The binder covers a largely helical patch of a phage tail protein, where alanine and valine lie among lysines, together with an adjoining loop that offers aspartate, leucine and methionine.

Target sequence: MADRILVRQTALLDGLPMMNEIIEFTPPEITYKTADSEGSFVATDDTVGIEKLKWSLKVRGDHKKVSVSLAAFQMKPGQLNVDQKGKTTDGMLFHEAHSLFSKVTRVKKDAFKMGEKPSVTIEGVCTGYKLTDTGVLVHDINVDTGKTVVFGTDLMGEAGIL

The starting design is an 88-residue minibinder that meets this surface with helices 1 and 4: SPYTDEELEQILVFLVALIHRAFKDGKSKEEVLKIFDDHMRENLAGLKESYAKTLAEYVQRMANTDDKQERKKIWKEFKMYVVDILNQ

All structures and effects described here are predicted, and no binding was measured. Mutated positions always belong to the binder, and each mutant is built on and compared with the current lead, initially the starting design.

The first mutant changes E to K at position 9 and R to L at position 21, both in helix 1. E9 hydrogen-bonds to target S67, while R21 grazes target A72, K76 and P77. The mutations are predicted to compromise affinity. No reliable bound arrangement emerges, but lysine may be unwelcome near target K64.

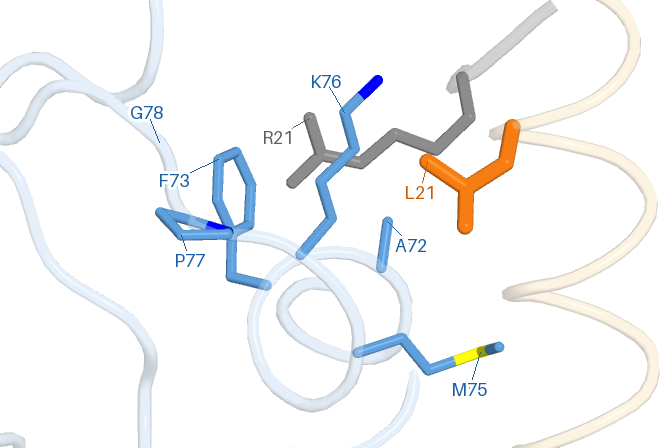
R to L at position 21 is shown near target A72, K76 and P77, with the old side chain gray, the new one orange and target residues blue. Dashes in these pictures mark polar contacts in a single prediction; a bond that most other predictions lack is treated as absent in the text.

Binder A17 rests against target A71. If we introduce A to F at position 17 with R to F at position 21, we expect much looser binding. The binder cannot be placed with confidence, possibly because a ring at position 17 holds the facing helices apart.

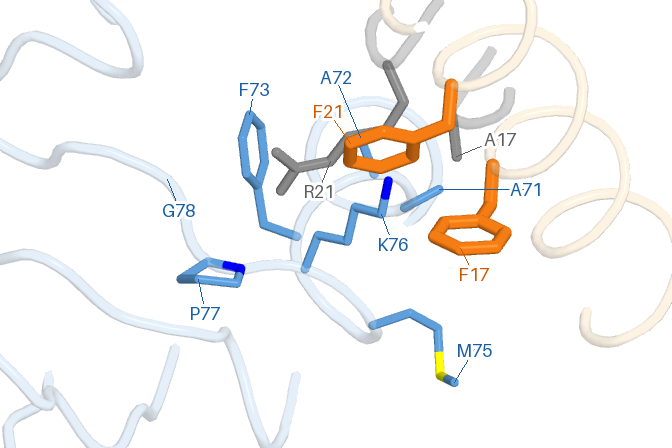
A to F at position 17 and R to F at position 21 appear beside target A71, A72 and K76.

In helix 4, N to D at position 87 alters a residue that only brushes target K64. This form is predicted to perform far worse than the current lead. Its placement is uncertain, and so faint an original contact does not explain the loss.

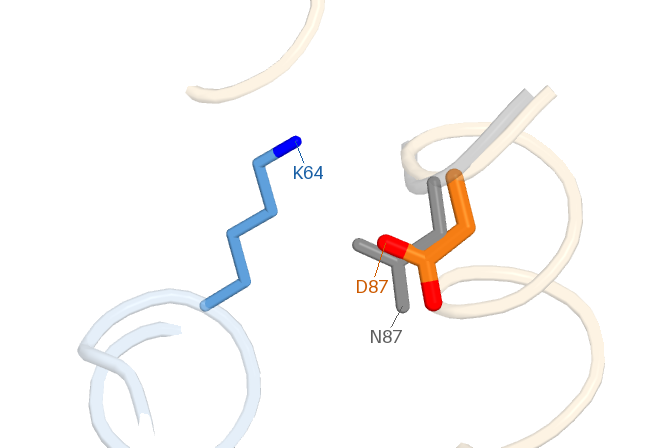
N to D at position 87 is overlaid on the lead's pose near target K64.

L to F at position 86 comes with N to S at position 87. L86 lies against target K64 and shares a backbone hydrogen bond with it. The pair severely compromises modelled affinity and leaves the complex poorly defined. The rigid ring may fit badly, although either mutation could be responsible.

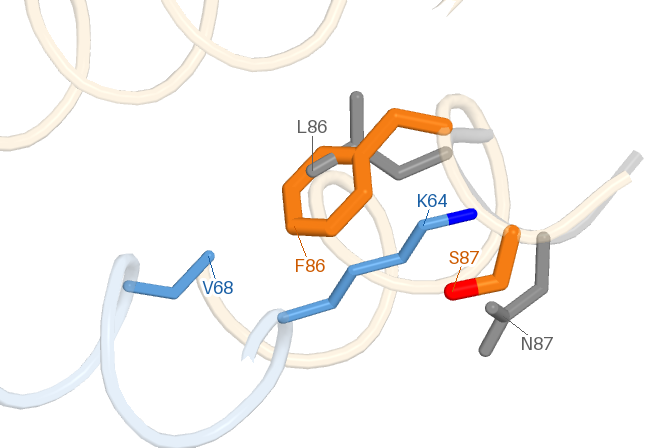
L to F at position 86 and N to S at position 87 are overlaid on the lead's pose near target K64 and V68.

R to E at position 21 and K to H at position 24 replace the lightly engaged arginine and a lysine salt-bridged to target D14. With both introduced, we expect roughly steady binding, and the lead is unchanged. Binder E21 and D25 now form salt bridges with target K76, which H24 just reaches. These gains may offset the loss of the D14 bridge and of binder V16's contact with target V68.

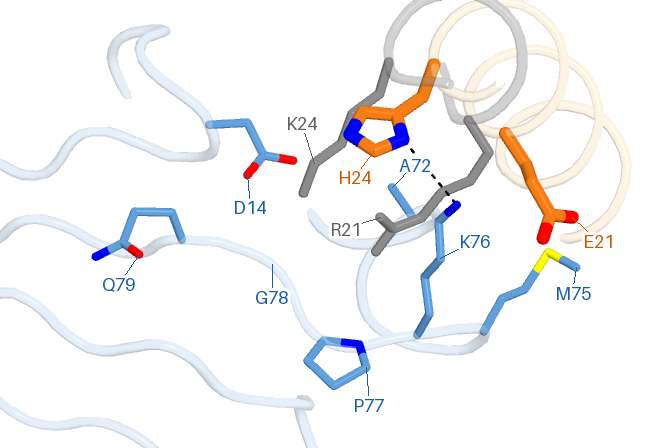
R to E at position 21 and K to H at position 24 appear with target D14, K76 and P77.

The next mutant changes H to Y at position 20 and W to R at position 75. H20 hydrogen-bonds to target D14 and contacts target A72, while W75 leans on target L16. This form fares far worse than the current lead in the prediction. No dependable complex results; tyrosine may be too long for the histidine's site, and arginine is a poor partner for leucine.

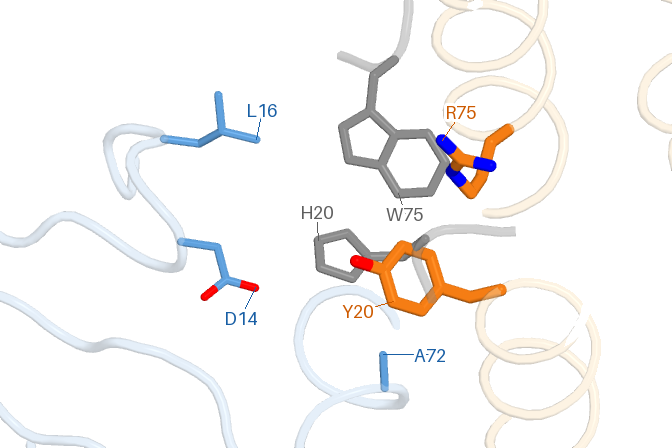
H to Y at position 20 and W to R at position 75 appear with target D14, L16 and A72.

E to D at position 9 shortens the partner of target S67, and V to S at position 13 replaces a valine nestled against target S67 and A71. The mutations sharply reduce predicted affinity. The new contacts are unresolved, but shorter reach and lost nonpolar packing are plausible causes.

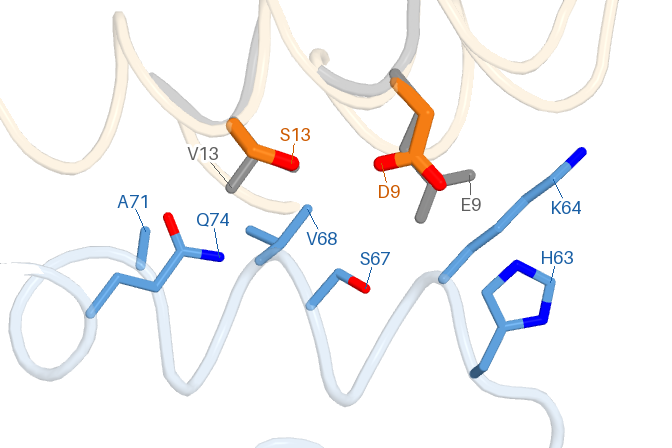
E to D at position 9 and V to S at position 13 are overlaid on the lead's pose near target S67 and A71.

Binder A17 and K72 contact target A71 and L16, respectively. If we introduce A to L at position 17 and K to I at position 72, the model gives much looser binding. It finds no convincing placement, and crowding at position 17 is again a possible reason.

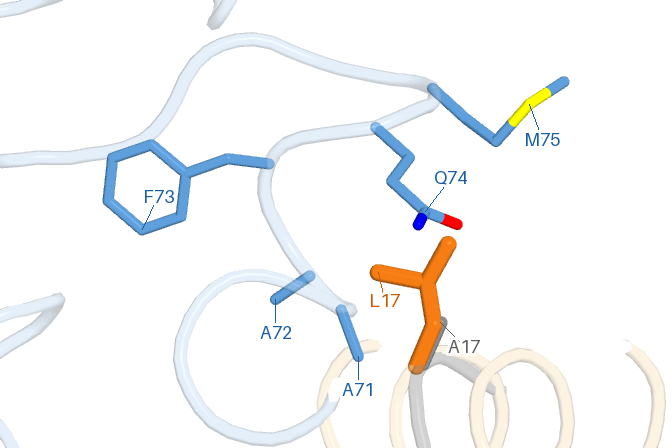
A to L at position 17 is overlaid on the lead's pose near target A71, A72 and M75.

E to A at position 9 and L to K at position 86 alter the partners of target S67 and K64. Against the target, this form is computed to perform far worse than the current lead. Its geometry is uncertain, but alanine cannot make the side-chain hydrogen bond, and lysine may repel target K64.

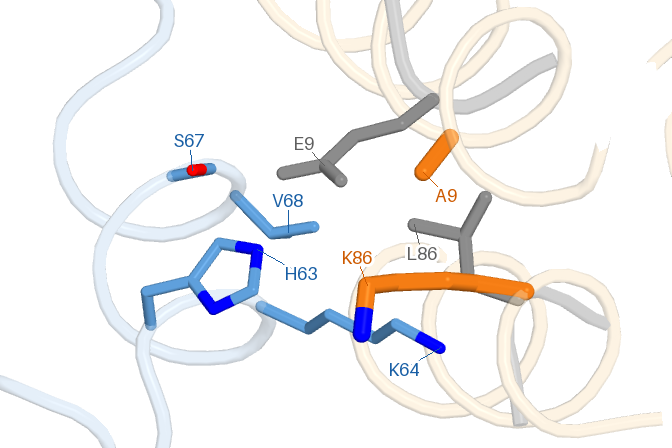
E to A at position 9 and L to K at position 86 are overlaid on the lead's pose near target K64 and S67.

V to H at position 13 and K to D at position 24 replace the valine on target S67 and A71 and the lysine paired with target D14. Together they greatly compromise predicted affinity. No clear binding mode remains, perhaps because histidine crowds the target helix and aspartate faces a like charge.

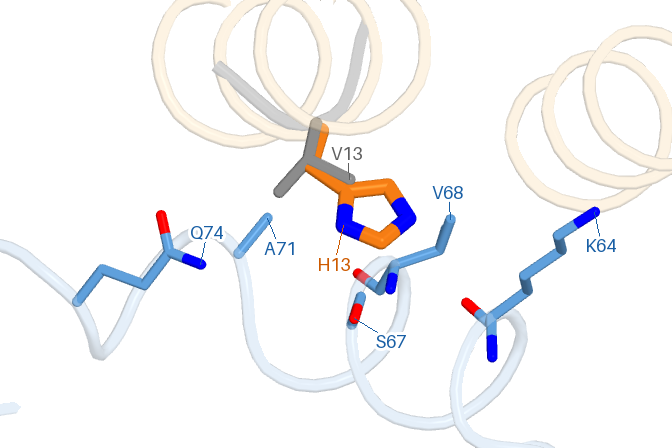
V to H at position 13 is overlaid on the lead's pose near target S67, V68 and A71.

E to G at position 9 and H to L at position 20 remove the side chains that hydrogen-bond to target S67 and D14. With both in place, we expect much looser binding. The model settles on no trustworthy arrangement, consistent with these polar contacts helping to position helix 1.

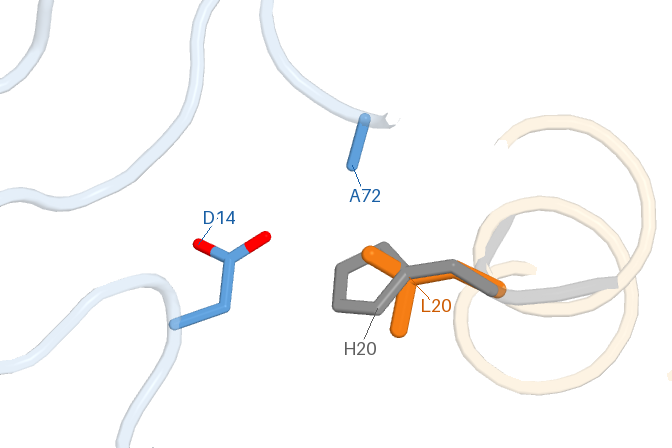
H to L at position 20 is overlaid on the lead's pose near target D14 and A72.

A to G at position 17 and R to N at position 21 shrink the residue on target A71 and the one skimming target A72, K76 and P77. This form is predicted to outperform the current lead and replaces it. G17 lightly touches target A71, A72 and M75, and N21 rests on target K76. Binder L18 also gains packing against target M75, and binder D25 a salt bridge to target K76. Smaller side chains may let helix 1 settle closer, though neither mutation can be credited separately.

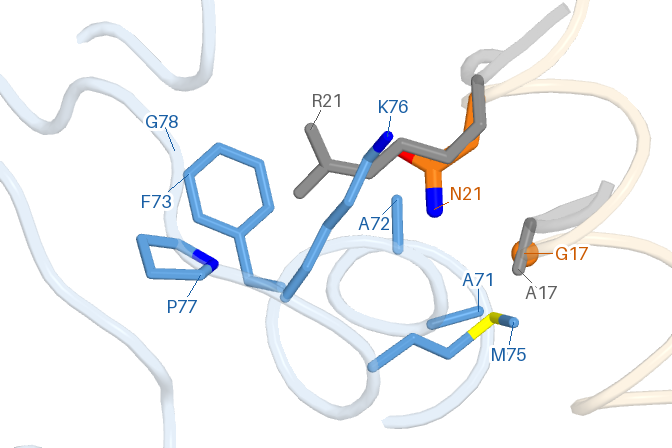
A to G at position 17 and R to N at position 21 appear with target A71, A72, M75 and K76.

G to K at position 17 puts a long side chain where glycine skirts target A71, A72 and M75. The mutation strongly compromises predicted affinity, so glycine stays. No reliable complex forms in the model. Taken with the phenylalanine and leucine mutants, this single change suggests that the site has very little room.

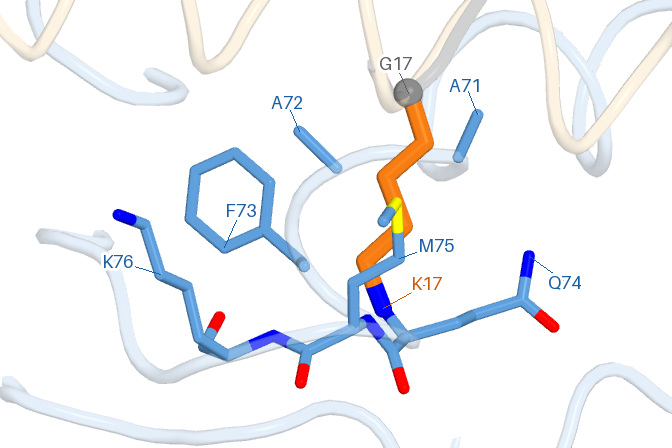
G to K at position 17 is overlaid on the lead's pose near target A71, A72 and M75.

In the current lead, binder K72 makes only glancing contact with target L16. If we introduce K to F at position 72, we expect tighter binding, and this mutant becomes the lead. F72 packs against L16, probably covering that nonpolar side chain better than a flexible, charged lysine can.

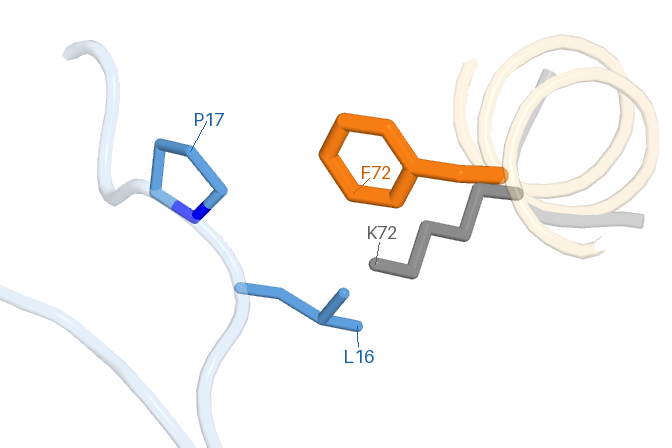
K to F at position 72 appears beside target L16 and P17.

W to M at position 75 and K to Y at position 76 replace helix 4 residues that have no persistent target contact in the current lead. This form performs far better in the prediction, and both mutations are carried forward. Binder M75 meets target L16, and Y76 meets target M19. Binder V13 and N21 gain packing against target S67 and A72, respectively, and binder K24 hydrogen-bonds to the backbone of target P77, while binder N87 loses a hydrogen bond to target K64. A better nonpolar fit along the loop may help seat both helices, but the share of each mutation is unknown.

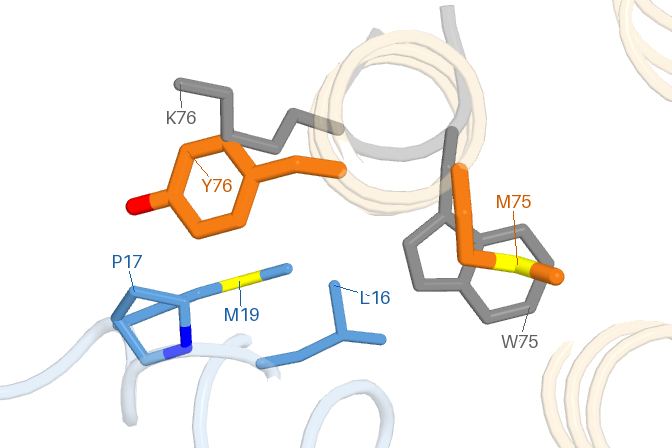
W to M at position 75 and K to Y at position 76 appear with target L16, P17 and M19.

V to E at position 83 and L to A at position 86 replace a valine among target M19, K65 and V68 and the leucine on target K64. The mutations greatly compromise predicted affinity and are not kept. E83 still reaches K65 and V68 but not M19, and A86 scarcely meets K64. Binder E9 gains contact with target K64, but binder V13, H20 and M75 lose their packing against target S67, D14 and L16, respectively. Weaker nonpolar support at this end of helix 4 seems to unsettle the wider interface.

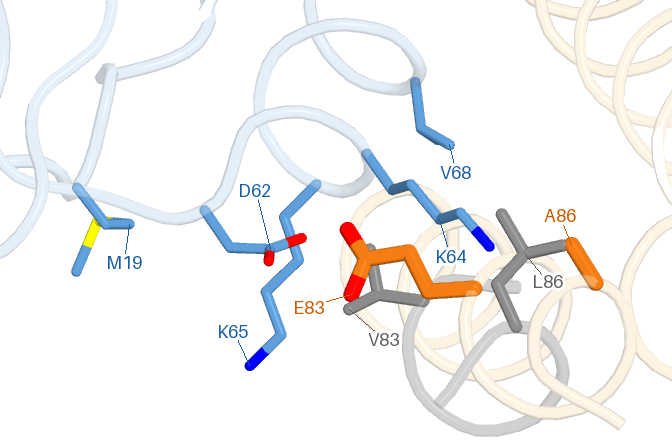
V to E at position 83 and L to A at position 86 appear with target M19, K64, K65 and V68.

The best design overall combines A to G at position 17, R to N at position 21, K to F at position 72, W to M at position 75 and K to Y at position 76. It is predicted to perform far better than the starting design, with a confidently modelled interface.

Its sequence is: SPYTDEELEQILVFLVGLIHNAFKDGKSKEEVLKIFDDHMRENLAGLKESYAKTLAEYVQRMANTDDKQERFKIMYEFKMYVVDILNQ

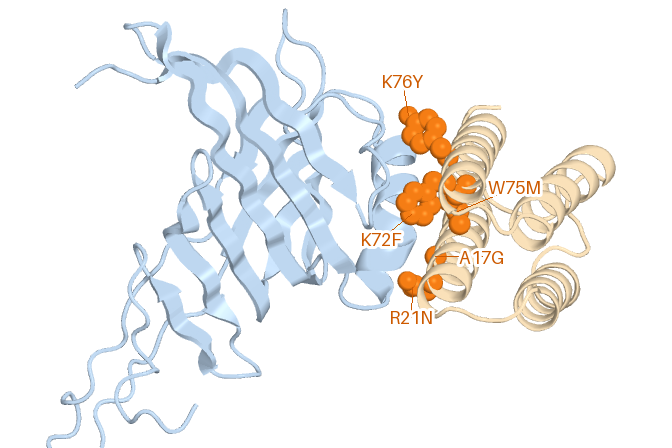
The whole complex shows the target in pale blue and the binder in pale orange, with side chains that differ from the start as orange spheres.

Against this target, the predictions favor a helix 1 that lies close to target A71 and A72, with compact valines at binder positions 13 and 16 and glycine at 17 paired with asparagine at 21. Binder F14 and L18 cover target M75. Polar side chains flank this stretch: binder E9 engages target S67, binder H20 and K24 engage target D14, and binder D25 pairs with target K76.

On helix 4, they favor aromatic and nonpolar side chains: F72 and M75 against target L16, Y76 and M80 against target M19, V83 alongside the aliphatic stem of K79 against target M19 and V68, and L86 against target K64. The clearest things to avoid are a long side chain at position 17 and aspartate at 87. Paired mutations also argue, less directly, against polar replacements at 13, charge at 83 or 86, an acid at 24, and giving up E9, H20 or L86.